# Side-chain changes in a minibinder against a DUF190 domain-containing protein

The starting design is a 65-residue minibinder of three helices, modelled against a DUF190 domain-containing protein.

Target sequence: MHNKERNFIARNTAKSFFATIHIAGDYTQAKNLCRQWVMQGACVQISPCTYIYTGGAEEGMTVRLMQYPRFQRTEIEILEMARELGTYLAQELCQISFSIETPYNTTYYQAEGYDKRS

Starting binder sequence: GIENIPFYMFSMDEADLEKALRQAQKQLRKLKGWGSEEFQPFVEMAEKKIAEFEDALVEVRRRNS

Y8, in the binder's first helix, lies against target Q29, N32 and L33. The second helix runs past target T28 and D26 to the loop carrying C94 and I96, where binder Q27 hydrogen bonds to the backbone of C94. The third helix covers the same loop with F42, M45 and A46, while its K49 forms a salt bridge with target E92.

Nothing here rests on measurement; all structures and effects are predicted. Each step changes the running best, initially the starting design, and is compared with it.

## Step 1: S36D

If we introduce S36D, we see much tighter predicted binding. Neither serine nor aspartate at this binder loop position holds a steady contact with the target, and binder M45 loses its packing against target C94, so the contacts do not explain the gain. The change is carried forward.

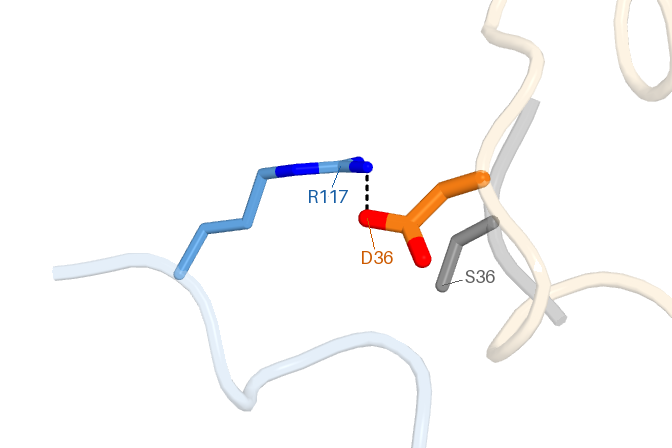
S36D near target R117, with the old side chain in gray, the new one in orange and the target residue in blue. Dashes in these pictures mark polar contacts in a single prediction; a bond that most other predictions lack is treated as absent in the text.

## Step 2: Y8S and K49H

As for Y8S with K49H, the binder is predicted to hold the target far more loosely. Binder Y8 hydrogen bonds to target Q29 and E92 and rests on Q29, N32 and L33, while binder K49 pairs with E92. The variant cannot be placed reliably. Losing the ring, the dependable positive charge or both could be responsible.

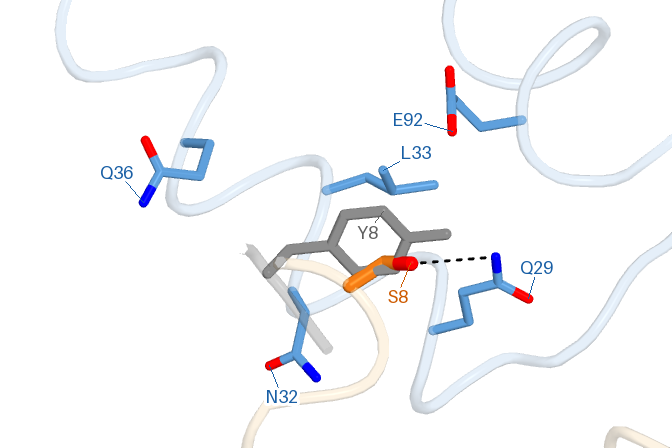
Y8S with target Q29, N32, L33, Q36 and E92.

## Step 3: Q27E

The computed effect of Q27E on target engagement is a large reduction. The second-helix glutamine packs against target C94 and hydrogen bonds to its backbone, whereas the glutamate variant has no trustworthy bound arrangement. The two side chains are similar in shape, which suggests that the site needs a hydrogen-bond donor or resists a negative charge.

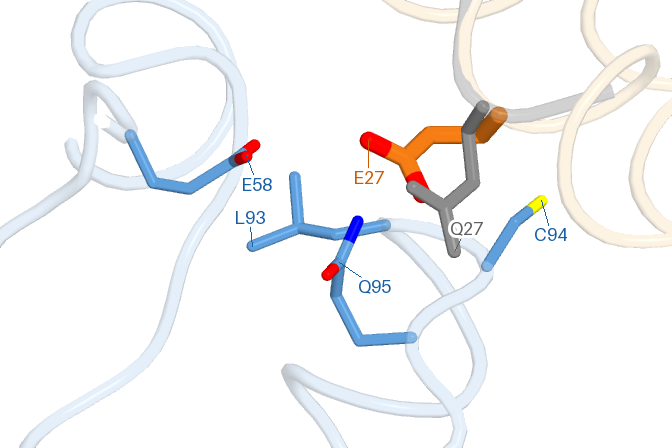
Q27E with target E58, L93, C94 and Q95.

## Step 4: Q23F and A46F

The verdict on Q23F with A46F is much worse predicted binding. Each phenylalanine keeps its predecessor's partners: target G25 and D26 for position 23, and C94 for position 46. The binder shifts, however, so that its M12 leaves target T28 and Q29 and its K19 loses a salt bridge to D26. Added bulk plausibly displaces it, though neither ring can be singled out.

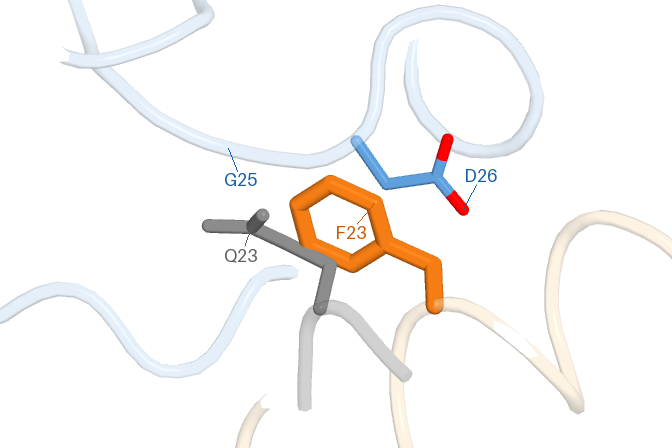
Q23F beside target G25 and D26.

## Step 5: A46L

Against the running best, A46L is predicted to make a far poorer binder. The third-helix alanine sits directly against target C94, and with leucine the model finds no reliable placement. The likeliest reading is that there is little room here beyond a methyl group.

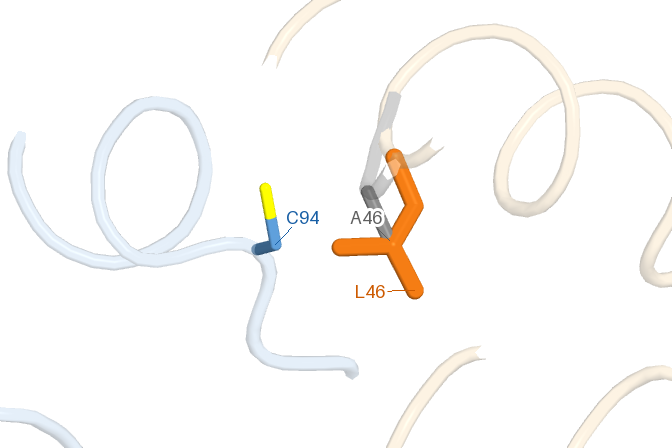
A46L beside target C94.

## Step 6: F39A and E44K

Following F39A and E44K, the binder is expected to bind more strongly. Both positions lie in the third helix. F39 leans on target Y114, which the alanine only grazes and binder E38 now contacts. Position 44 makes no lasting contact in either form. Relieved crowding or altered charge might help, but their shares cannot be separated. Both changes are carried forward.

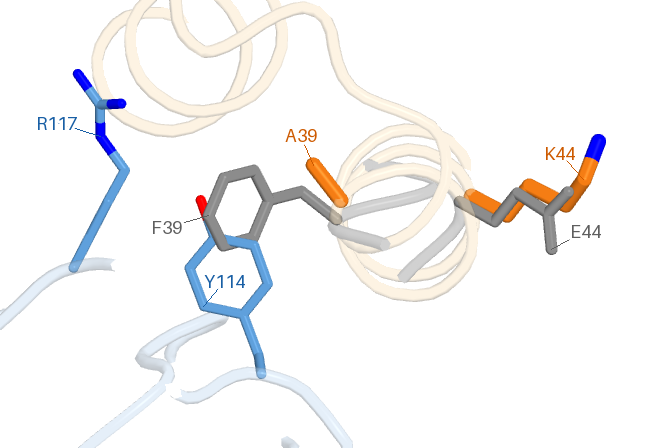
F39A and E44K with target Y114 and R117.

## Step 7: A46V

Introducing A46V gives much looser predicted binding. Valine still touches target C94, but binder Q27 loses its packing there, and binder M12 and E38 come away from target N32 and Y114, respectively. Together with the leucine and phenylalanine variants, this suggests that even modest enlargement at position 46 disturbs the fit.

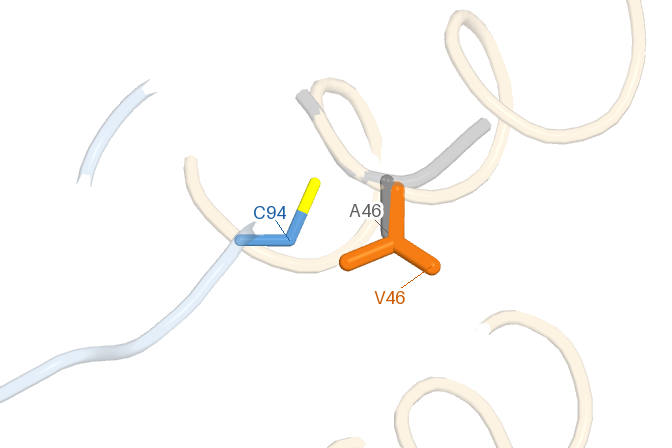
A46V beside target C94.

## Step 8: D16T

With D16T, the modelled binder holds the target far more loosely. The aspartate, early in the second helix, rests against target T28, while the threonine variant has no dependable position on the target. Loss of the charge may matter, as may threonine's branching near the backbone, which suits helices poorly.

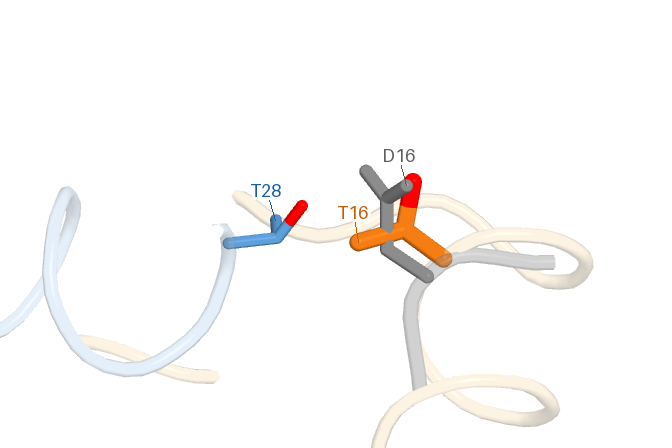
D16T beside target T28.

## Step 9: L31Y

The predicted effect of L31Y is improved engagement relative to the running best. Leucine, in the second helix, scarcely reaches target C94 and I96. Tyrosine packs against both and hydrogen bonds to the C94 backbone. Its longer reach and polar tip appear to outweigh losses elsewhere, including the salt bridge from binder K30 to target E58. The change is carried forward.

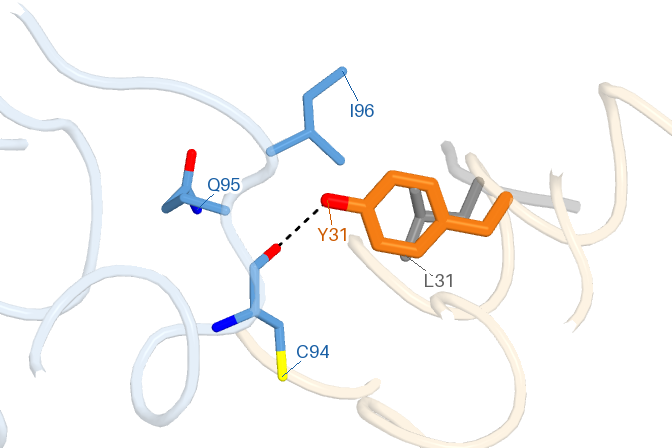
L31Y with target C94, Q95 and I96.

## Step 10: Y31K and E38R

For Y31K with E38R, the computed verdict is much worse binding. Lysine removes the ring lying on target C94 and I96, and arginine reverses a third-helix negative charge near target D115. The reversal looks favorable in principle, making the lost tyrosine the likelier cause, but the variant has no reliable pose and neither change is isolated.

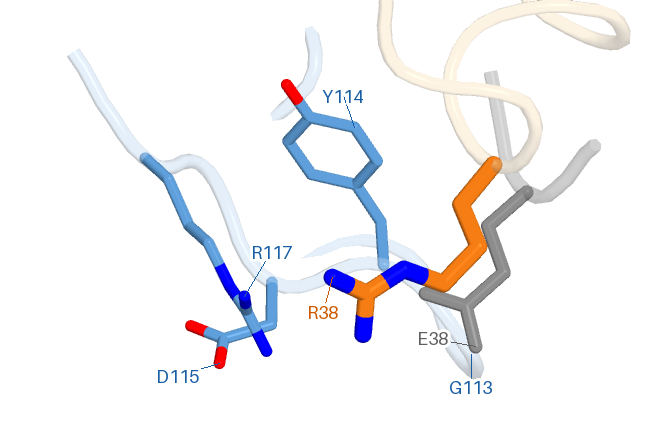
E38R with target G113, Y114, D115 and R117.

## Step 11: Y8L

Compared with the running best, Y8L is predicted to leave a much poorer binder. Leucine keeps contact with target L33 and Q36 but gives up tyrosine's packing on Q29 and N32 and its hydrogen bonds to Q29 and E92. Hydrophobicity alone seems insufficient on this largely polar surface.

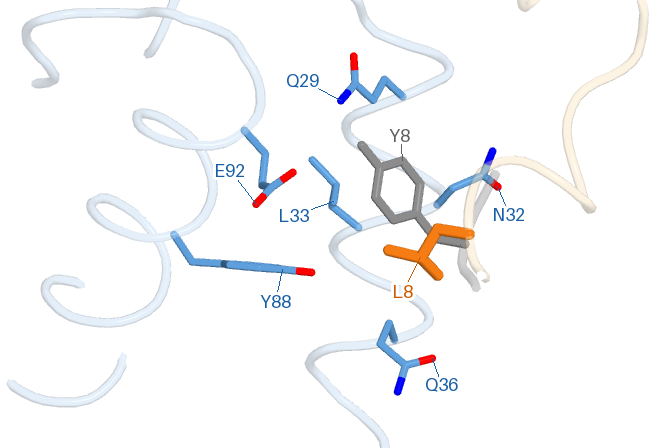
Y8L with target Q29, N32, L33, Q36, Y88 and E92.

## Step 12: Y8K

After Y8K, the binder is expected to bind far more weakly. No credible bound arrangement emerges to replace tyrosine's contacts with the target helix. Lysine could in principle pair with target E92, but a flexible charged chain apparently cannot stand in for the broad ring.

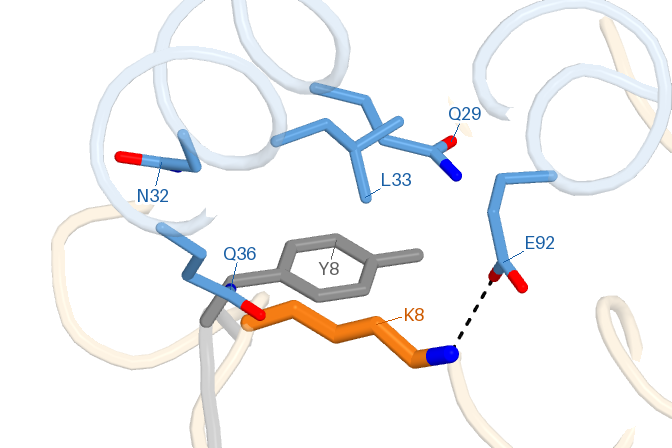
Y8K with target Q29, N32, L33, Q36 and E92.

## Step 13: A20S and K30R

If we introduce A20S and K30R, predicted binding becomes much looser. In the second helix, serine trades alanine's packing on target D26 for a hydrogen bond to it. Arginine gives up lysine's contact with target S118 and only brushes E58 and Q95, while binder M12 loses target Q29. The new hydrogen bond seemingly fails to repay the lost packing, and either change could be responsible.

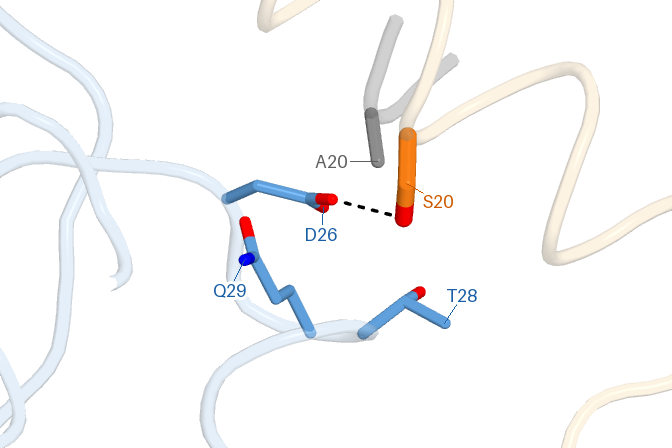
A20S with target D26, T28 and Q29.

## Step 14: M12I and M45L

In the case of M12I with M45L, the binder is predicted to attach far more loosely. M12, in a binder loop, lies on target Q29 and N32, and third-helix M45 on target Q91 and C94. Branched replacements may follow these surfaces less well than flexible methionine, but the variant's placement is too uncertain to show which position suffers.

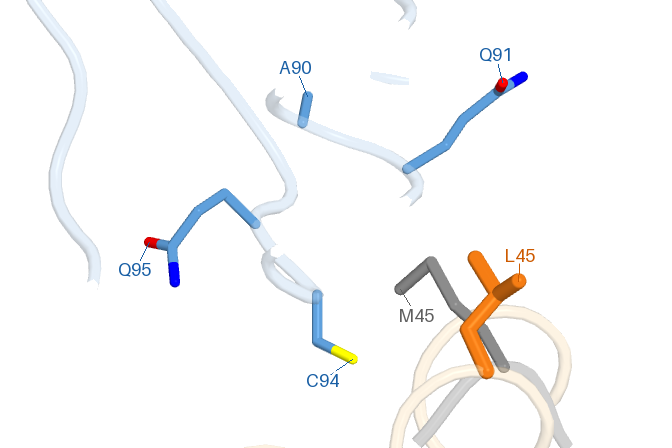
M45L with target A90, Q91, C94 and Q95.

## Step 15: D16E

D16E leaves computed target engagement comparable to that of the running best. Glutamate rests on target T28 just as aspartate does. Set beside D16T, this suggests a preference for an acidic side chain or one unbranched near the backbone. The change is not retained.

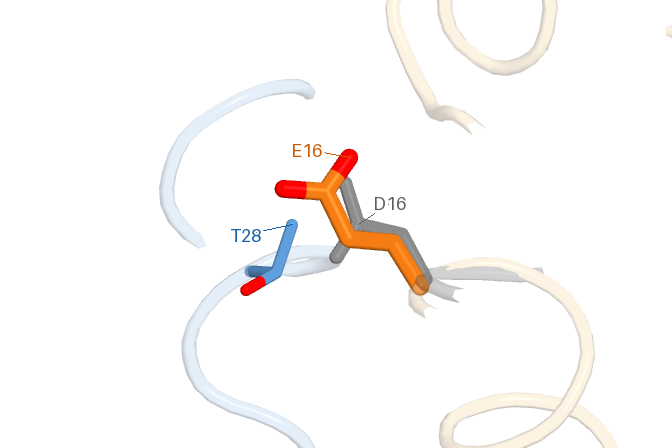
D16E beside target T28.

## Step 16: Q23H

The verdict on Q23H is steady predicted binding. Histidine takes over glutamine's packing against target D26, and other contacts are undisturbed. This second-helix position thus appears to accept a small polar ring. The running best keeps glutamine.

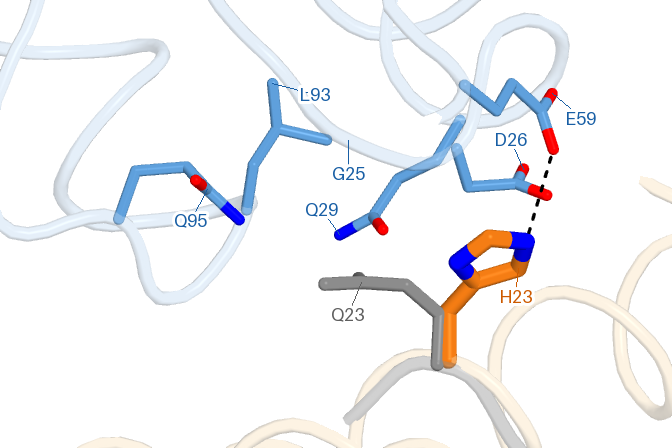
Q23H with target G25, D26, Q29, E59, L93 and Q95.

## Step 17: Y8E

Against the running best, Y8E is predicted to give a poorer binder. Glutamate still touches target N32 and L33, but lacks tyrosine's hydrogen bonds to Q29 and E92 and brings a like charge close to E92. The missing ring and hydroxyl probably matter again, although the contacts do not explain why the penalty is milder than with leucine or lysine.

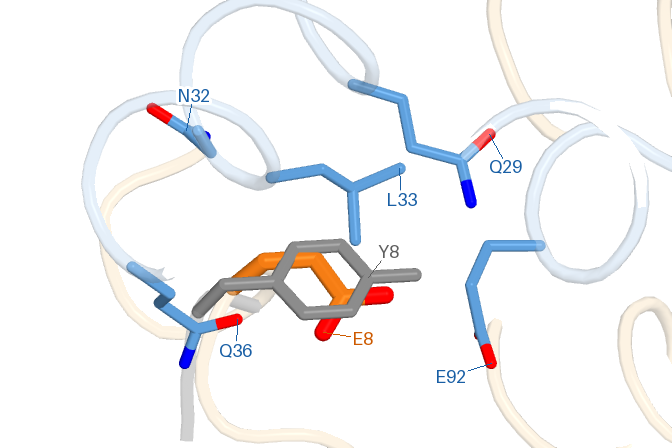
Y8E with target Q29, N32, L33, Q36 and E92.

## Step 18: E38M and F42I

Following E38M and F42I, the binder is expected to bind about as strongly as before. Methionine removes a like charge near target D115, touches G113 and makes a backbone hydrogen bond to Y114. Isoleucine keeps phenylalanine's contact with target Y114 but exchanges I96 and A111 for C94 and Q95. Binder Y8 and Y31 both lose hydrogen bonding, so gains and losses may cancel. Neither change is kept.

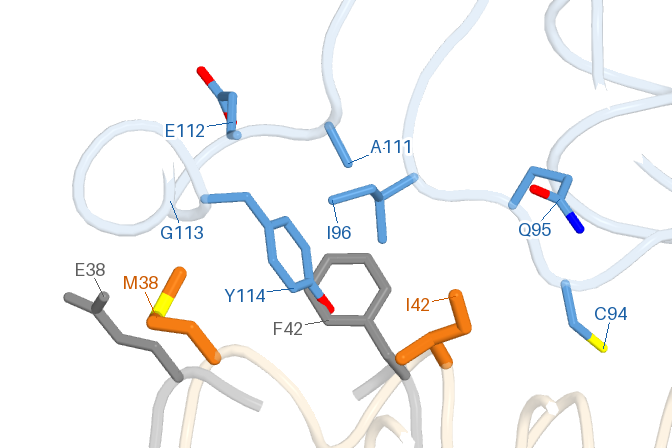
F42I and E38M with target C94, Q95, I96, A111, G113 and Y114.

## Step 19: F7M and K30R

Introducing F7M and K30R leaves predicted binding about level. First-helix position 7 only skims target Q36 with either residue, and arginine replaces lysine's packing on target S118 with glancing contacts to I96 and S118. Both positions appear peripheral, which points to A20S as the cause of the loss in step 13 without proving it. The running best stands.

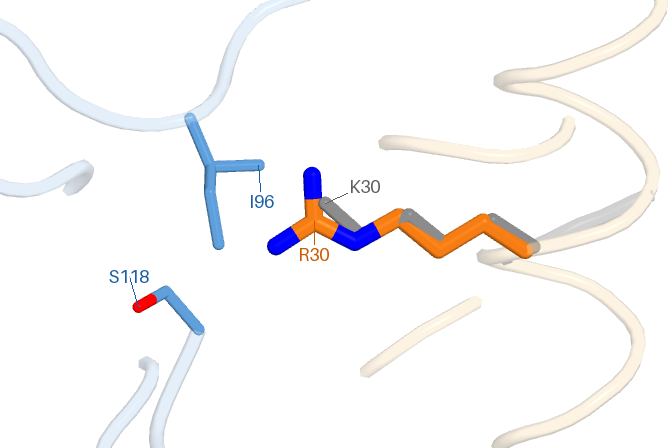
K30R with target I96 and S118.

## The design with S36D, F39A, E44K and L31Y

The best design overall carries these four changes. It is predicted to bind far better than the start, and its interface is modelled with confidence.

Final binder sequence: GIENIPFYMFSMDEADLEKALRQAQKQLRKYKGWGDEEAQPFVKMAEKKIAEFEDALVEVRRRNS

In this complex binder D36 forms a salt bridge with target R117, although it also lies near the like-charged D115. That pairing may bear on the gain from S36D, but it is not a steady contact in step 1.

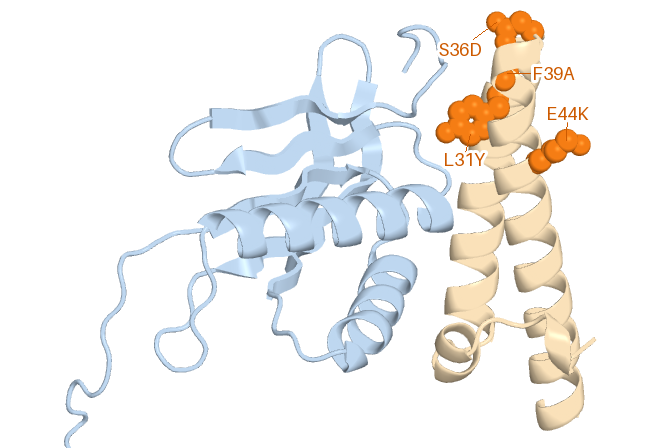
The whole final complex, with the target in pale blue, the binder in pale orange and side chains that differ from the start as orange spheres.

## What the target wants from a binder

The predictions favor a binder that holds two regions. At the target helix bearing Q29, N32 and L33, they favor tyrosine at binder position 8, whose ring covers the surface while its hydroxyl is available to polar neighbors. At the target loop around C94 and I96, they favor a neutral amide at binder position 27 and tyrosine at 31, both reaching the C94 backbone, with a small alanine at 46.

Around these, the favored binder has an acidic residue at 16 and aspartate at 36. It also has M12, A20, A39, K44, M45 and K49, though the evidence for each comes only from paired changes. Positions 7, 23, 30, 38 and 42 tolerate some substitution, shown singly only for Q23H.

The predictions weigh most clearly against replacing binder Y8, enlarging A46, placing a negative charge at 27 or putting threonine at 16.